Researcher: The binder covers a surface of an HNH domain-containing protein where loops and helices present a mix of nonpolar, polar and charged side chains. The target sequence is: MPFASTTIRDRRRAEVRRRDGDAPCALQITADCQALGGEIDYDARPPHPRSFTVDHIVSSDEALRLGWSQAEADALDNCQAACRQCNRAKSSGAKPVDPIRVSYVNPRFI

The starting design, a 67-residue minibinder, is: QSRAEAFVQRIIRFLKKMKSSEEQSEELVEKYIAQNSHYYSPMAQFMREKGLSREEAKQEMLRLLRQ

The predicted pose of the binder on its target:
Amino acid sequence: MPFASTTIRDRRRAEVRRRDGDAPCALQITADCQALGGEIDYDARPPHPRSFTVDHIVSSDEALRLGWSQAEADALDNCQAACRQCNRAKSSGAKPVDPIRVSYVNPRFI
Amino acid sequence: QSRAEAFVQRIIRFLKKMKSSEEQSEELVEKYIAQNSHYYSPMAQFMREKGLSREEAKQEMLRLLRQ
């Protein structure tokens, strides 16, 4: 999802890294991400699927629809950590699998 | 405060700064919950800590926005 510039995106990414530390991916859309508990490889570089990216909580498209400025959309409070594969999946409209339902185990299956 | 509560409060603070209608705010909150309901997400952790269903979490966030 687009930031106003790569300079702003890189600044926000560094700020999220500093704010959130080794936080897991906030999105966890893909099964691979969910299987690793959202683990981000903060040493990996693009295009590695688990590399660290910055994600807009309210997307740029939604911000435009709401009449927000680009600066408001790019605010640090609207940014979160995501792995690259989940950030790309969100941009293509993918929805996360609901793991709360998959965590239910019927005792009859012992 | 837990990290999940701090995250939700940060989002609430951000949304309060935006001049959105109540209808827009409800839509944003519903979208946010739908996109961030995976087990390890801060939203899912918030729901577990508070014992909230998805609908209850939506109503709680809207209540916080109205304060």

Modeller: All the structures and binding effects we discuss are computed, and none is measured. Each mutant is compared with the best design so far, which we call the reference.

Researcher: What happens with Phe7Tyr and Arg10Glu, in the binder's first helix?

Modeller: The modelled interface deteriorates, so the start remains the reference. There, Phe7 rests on target Ile57, while Arg10 lies against target Arg19 and hydrogen-bonds to the backbone of Asp77. The mutant cannot be placed reliably. A glutamate might be repelled by Asp77, but the two substitutions are not separated here.

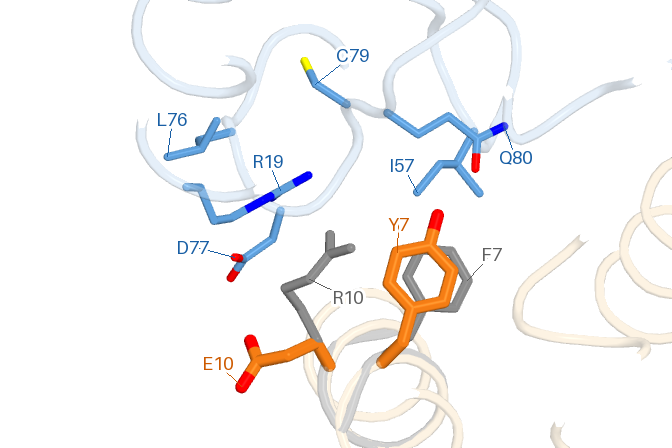
Arg10Glu and Phe7Tyr laid onto the reference pose, with old side chains gray, new ones orange, and target residues including Arg19, Ile57 and Asp77 blue. Only one of the repeated predictions is pictured each time, with dashes for its possible hydrogen bonds; the text goes by what most predictions agree on, which may be fewer bonds.

Researcher: And Phe14Ile with Leu15Pro, further along that helix?

Modeller: This mutant is less likely to bind, by the model, and is dropped. Phe14 sits against target Trp68, Asp77 and Asn78, whereas Leu15 only grazes Trp68. No dependable pose emerges for the mutant. Losing the broad aromatic face could be responsible, as could proline's disruption of helical hydrogen bonding.

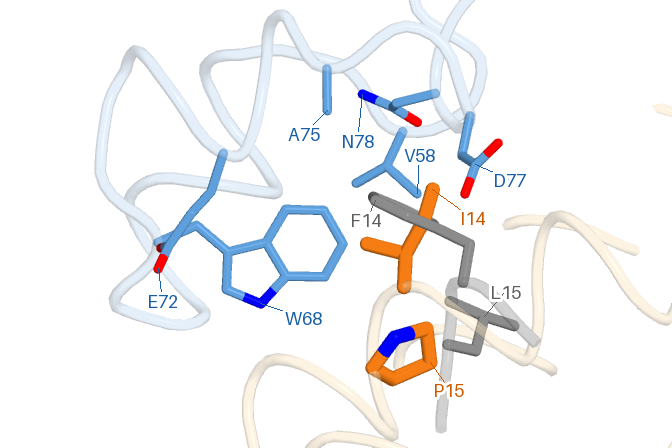
Phe14Ile and Leu15Pro, with target residues including Trp68, Asp77 and Asn78.

Researcher: What about Met18Lys and Ser20Val, in the following loop?

Modeller: The modelled interface deteriorates, and neither is kept. Met18 lies against target Trp68 and Glu72, and Ser20 just reaches Trp68. The mutant's placement is uncertain. Lysine may be costly to shield from water where methionine fits, though valine could also strain the loop.

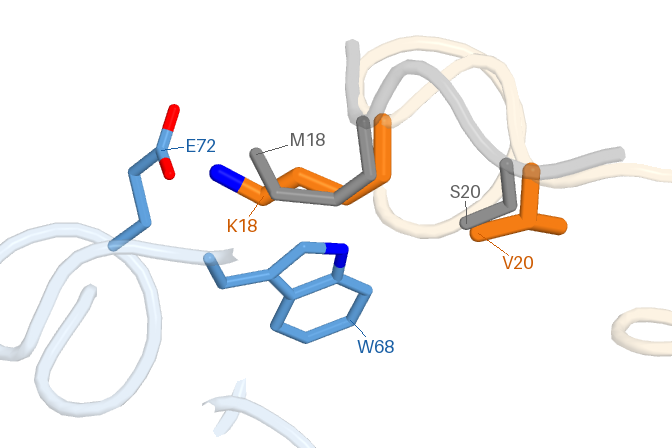
Met18Lys and Ser20Val beside target Trp68 and Glu72.

Researcher: How does Arg10Gln fare alone?

Modeller: The modelled interface improves, making this the new reference. Arginine puts a positive charge beside target Arg19. Neutral glutamine instead hydrogen-bonds to Arg19 and to the target backbone at Asp77 and Cys79, and binder Phe14 gains contact with target Val58. Trading repulsion for hydrogen bonding plausibly helps in this setting.

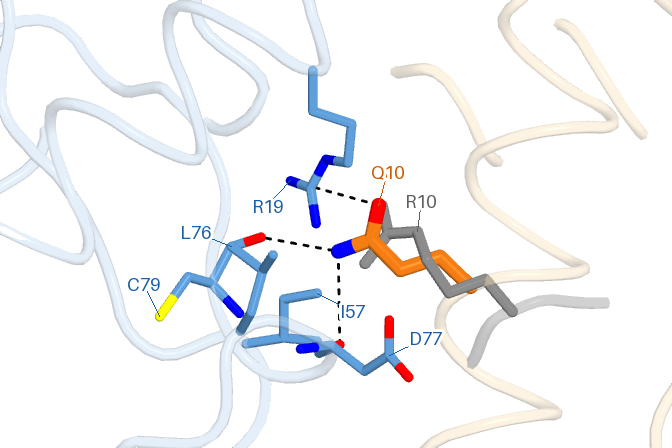
Arg10Gln, with target residues including Arg19, Asp77 and Cys79.

Researcher: What does Gln24Trp do in the second helix?

Modeller: It makes the design far less likely to bind, by the model, so Gln24 stays. Glutamine leans on target Leu66, and with tryptophan there is no trustworthy pose. A nonpolar ring might seem a good partner for leucine, but it may simply be too large here.

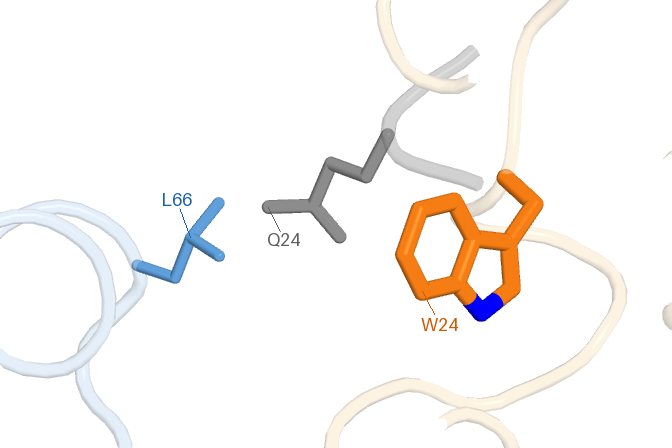
Gln24Trp laid onto the reference pose beside target Leu66.

Researcher: Suppose Gln10Arg is combined with Tyr39Gly, in the loop after the second helix.

Modeller: The modelled interface improves greatly, and this becomes the reference. Arg10 returns beside target Arg19, giving up glutamine's hydrogen bonds. Tyr39 rests on target Pro99, whereas glycine only brushes Gln28 and Gln34. Binder Asn36 gains a hydrogen bond to target Gln80, although binder Arg13, Phe14 and Leu28 lose contacts with Asp77, Val58 and Trp68, respectively.

This design differs from the start only by Tyr39Gly, so that substitution earns the credit. Removing the ring or freeing the backbone may let the loop settle better. Gln10 alongside Gly39 is untested.

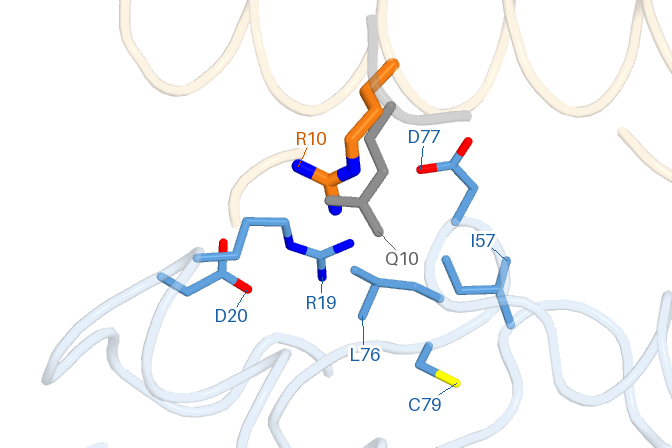
Gln10Arg, with target residues including Arg19, Asp20 and Asp77.

Researcher: What comes of Lys31Arg, in the second helix?

Modeller: The modelled interface is essentially unchanged, and Lys31 is retained. Either side chain forms a salt bridge with target Glu62 while sitting near positive Arg65, so the balance of attraction and repulsion appears similar.

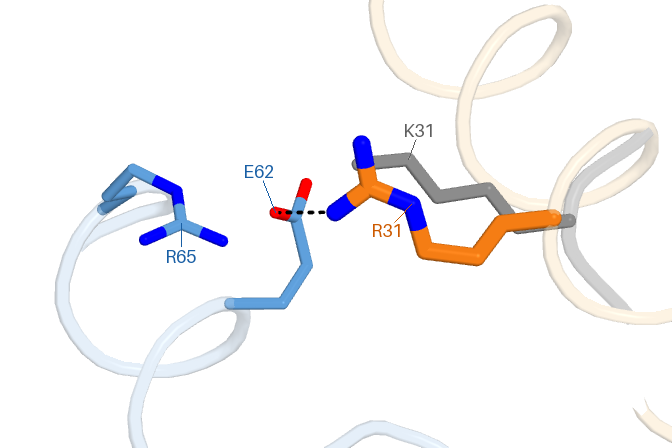
Lys31Arg beside target Glu62 and Arg65.

Researcher: And Leu28Tyr, a turn earlier?

Modeller: The modelled interface deteriorates sharply, so the reference stands. Leu28 nestles against target Val58 and Leu66, and the mutant finds no convincing placement. That nonpolar patch probably accommodates leucine more easily than a long, rigid ring tipped with a hydroxyl.

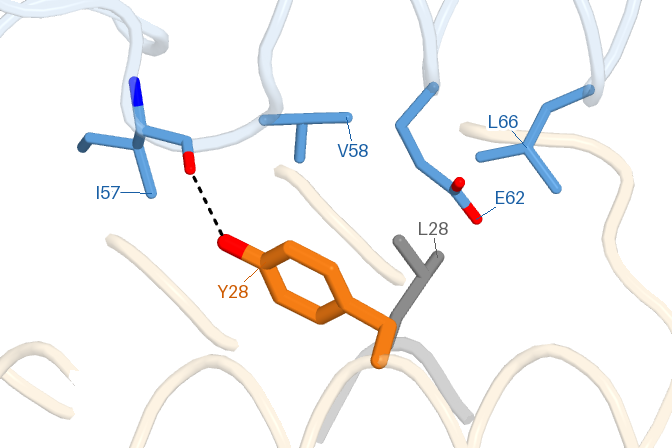
Leu28Tyr with target Ile57, Val58, Glu62 and Leu66.

Researcher: How about Pro42Leu, in the third helix?

Modeller: By the model, this mutant is much less likely to bind, and it is set aside. Proline sits on target Ala26. Leucine keeps no consistent target contact, and the binder shifts position. Leucine may fit this edge poorly, but the local contact alone does not explain so large an effect.

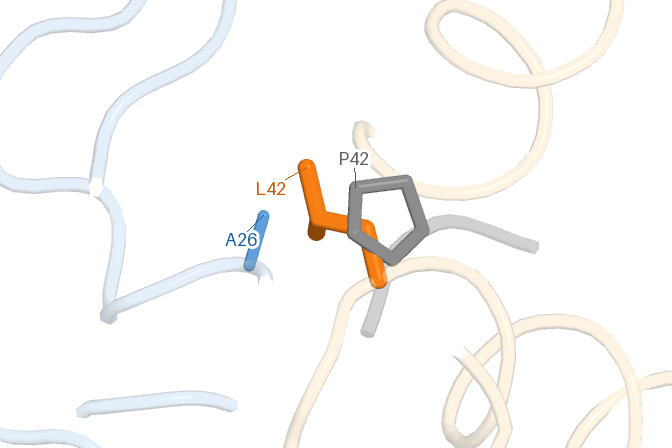
Pro42Leu beside target Ala26.

Researcher: What happens when Phe7Tyr is paired with Tyr32Ile, in the second helix?

Modeller: The modelled interface improves, and both enter the reference. Phe7, by now only skimming target Ala26 and Gln80, becomes a tyrosine that hydrogen-bonds to Gln80. Ile32 keeps the old contact with target Ile57 and adds Val58. Binder Arg13 also regains its salt bridge with target Asp77, and Phe14 reaches target Ala75. A hydroxyl suits the polar amide and isoleucine suits the aliphatic patch, so either substitution could contribute.

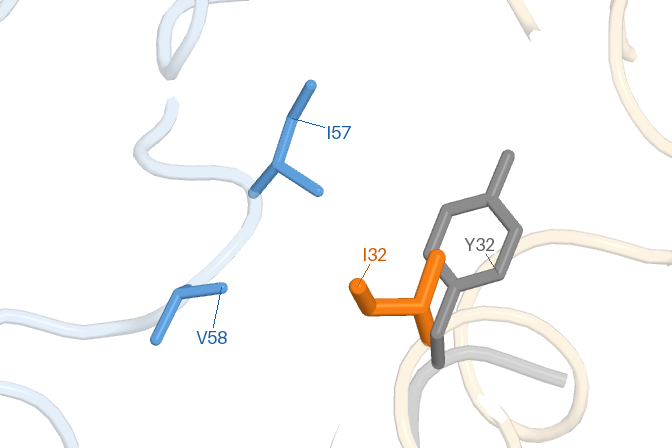
Tyr32Ile beside target Ile57 and Val58.

Researcher: What about Leu28Ala and Asn36Val, both in the second helix?

Modeller: The modelled interface deteriorates severely, and both are discarded. Leu28 now touches target Val58, Glu62, Leu66 and Trp68, and alanine holds none of them. Valine loses Asn36's hydrogen bond to target Gln80 and makes only glancing contact. Binder Gln35 picks up target Lys90, while His38 leaves target Gln28. Lost packing and lost hydrogen bonding could both matter.

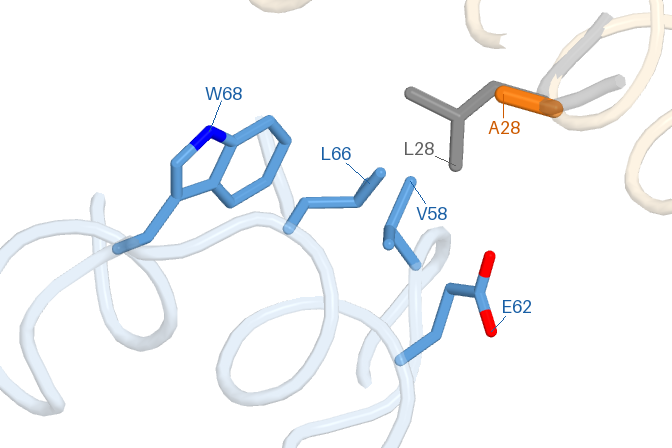
Leu28Ala with target Val58, Glu62, Leu66 and Trp68.

Researcher: How do the loop substitutions Ser20Tyr and Gly39Gln fare?

Modeller: Together they leave the design less likely to bind, by the model, and are not kept. Tyr20 lies against target Trp68, which serine hardly reaches, while Gln39 loses glycine's light touch on target Gln28. Binder Lys19 and His38 gain hydrogen bonds to target Trp68 and Leu27, respectively, but Ser41 leaves target Ala26. A preference for glycine at position 39 would fit, though Tyr20 may share the blame.

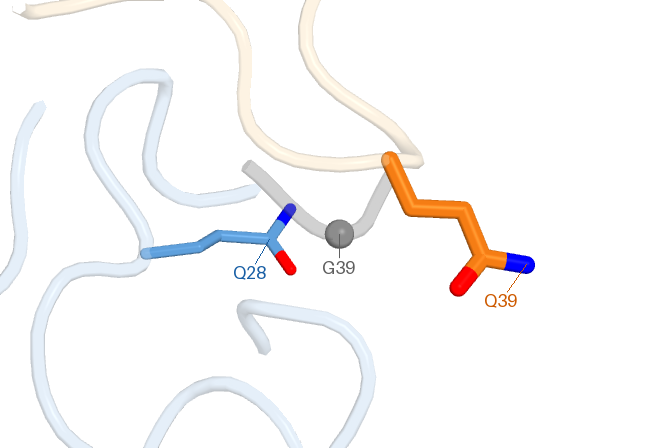
Gly39Gln beside target Gln28.

Researcher: What does Lys31Arg do in the present reference?

Modeller: The design is about as likely to bind as before, by the model, so lysine stays. Arginine again preserves both the salt bridge to target Glu62 and the proximity to Arg65.

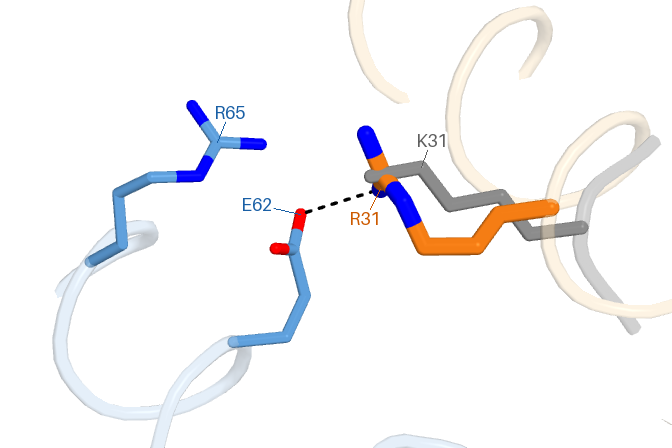
Lys31Arg with target Glu62 and Arg65.

Researcher: And His38Trp with Tyr40Leu, on either side of Gly39?

Modeller: The modelled interface holds level, leaving the reference as it is. Trp38 keeps histidine's contact with target Pro96 but not Gln28. Leu40 loses tyrosine's contact with target Gly37 yet retains the hydrogen bond to Gln28. That bond uses the binder's backbone, which may explain the tolerance.

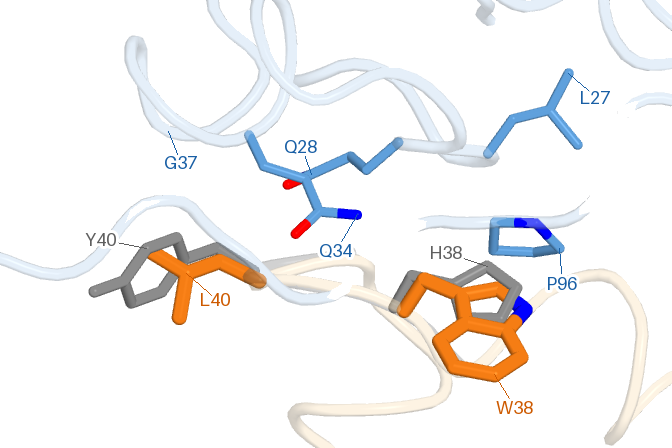
His38Trp and Tyr40Leu, with target residues including Gln28, Gly37 and Pro96.

Researcher: What about Lys19Gly in the first loop, with Glu22Pro early in the second helix?

Modeller: There is little change in the modelled interface, and neither is adopted. These positions have no lasting target contact before or after. Binder Glu27 comes near the like charge of target Glu62, without an evident net cost.

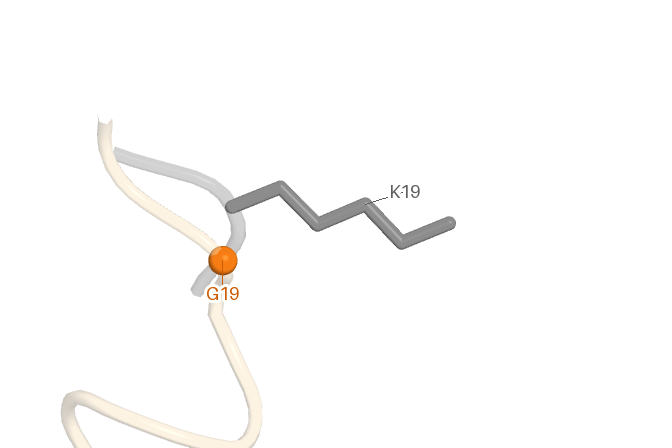
Lys19Gly, with no target residue close enough to be drawn.

Researcher: What follows from Tyr7Thr and Phe14Met, in the first helix?

Modeller: The modelled interface deteriorates, so both aromatic residues stay. The shorter threonine loses the hydrogen bond to target Gln80. Methionine still meets target Trp68, Asp77 and Asn78 but misses Ala75. Either loss could be responsible, and a new contact between binder Arg3 and target Ala23 apparently does not compensate.

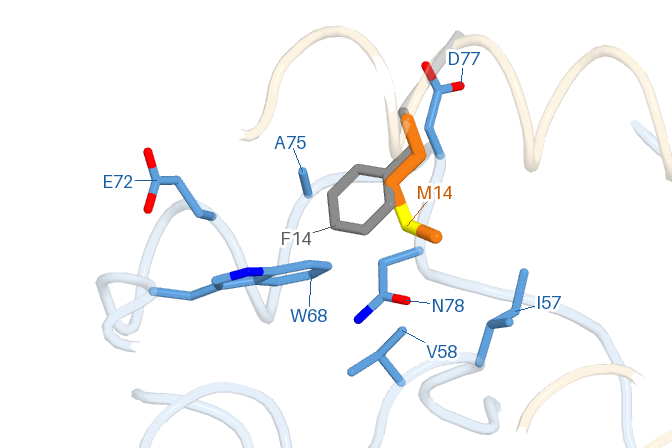
Phe14Met, with target residues including Trp68, Ala75, Asp77 and Asn78.

Researcher: How about Lys17Met, at the end of the first helix, with Pro42Arg?

Modeller: By the model, binding is about equally likely, and the reference is retained. Methionine gives up lysine's faint contact with target Asp77. Arg42 rests on target Pro24 in place of Ala26. Proline therefore seems dispensable, perhaps because arginine finds an alternative contact where leucine does not.

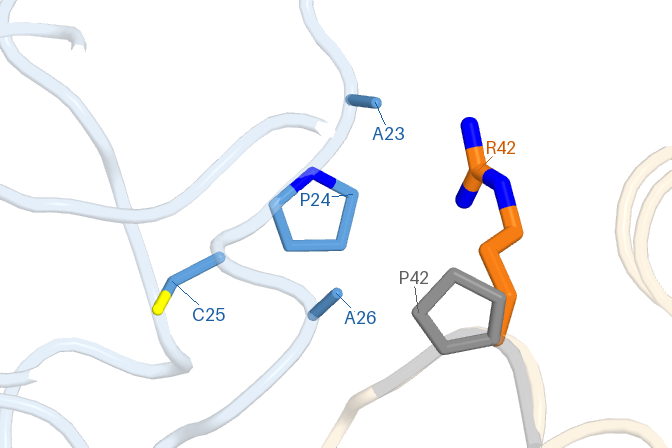
Pro42Arg with target Ala23, Pro24, Cys25 and Ala26.

Researcher: And Asn36Tyr with Tyr40Asn?

Modeller: The modelled interface stays much the same, so neither is carried forward. Tyr36 trades the hydrogen bond to target Gln80 for bonds to Lys90 and the backbone of His56 and Ile57, and it lies against Leu27 and Ile57. Asn40 keeps the backbone bond to target Gln28 but loses Gly37. Binder Ile32 and His38 also lose target Val58 and Gln28, respectively, so gains and losses may cancel.

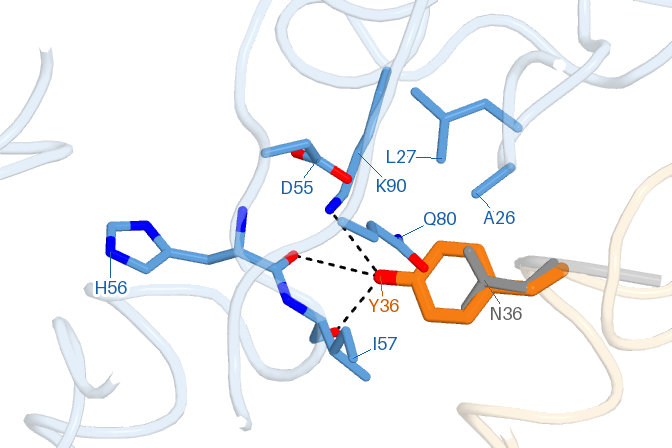
Asn36Tyr, with target residues including Leu27, His56, Ile57, Gln80 and Lys90.

Researcher: Which design is best overall?

Modeller: The one carrying Phe7Tyr, Tyr32Ile and Tyr39Gly. By the model, it is far more likely to bind than the start, and its interface is confidently predicted. Its sequence is: QSRAEAYVQRIIRFLKKMKSSEEQSEELVEKIIAQNSHGYSPMAQFMREKGLSREEAKQEMLRLLRQ

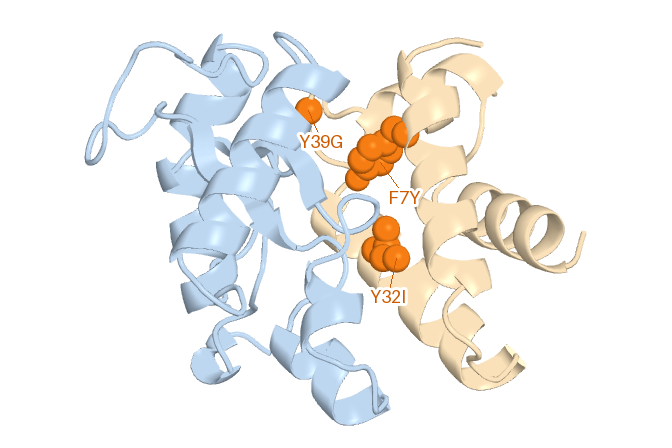
The whole final complex, with the target pale blue, the binder pale orange and the side chains that differ from the start as orange spheres.

Researcher: What does this target want from a binder?

Modeller: The predictions favor well-sized nonpolar side chains over target Ile57, Val58, Leu66 and Trp68, supplied by binder Ile11, Phe14, Met18, Leu28 and Ile32. Around them they favor polar partners: Tyr7 and Asn36 for target Gln80, Arg13 for Asp77, and lysine or arginine at position 31 for Glu62. Glycine at binder position 39 gives the clearest predicted gain, while position 40 hydrogen-bonds through its backbone and accepts varied side chains.

They disfavor tryptophan at binder position 24, tyrosine at 28 and leucine at 42. Less certainly, because those substitutions come in pairs, they also argue against shrinking Tyr7 or Leu28, replacing Phe14, or introducing glutamate at 10, proline at 15 or lysine at 18.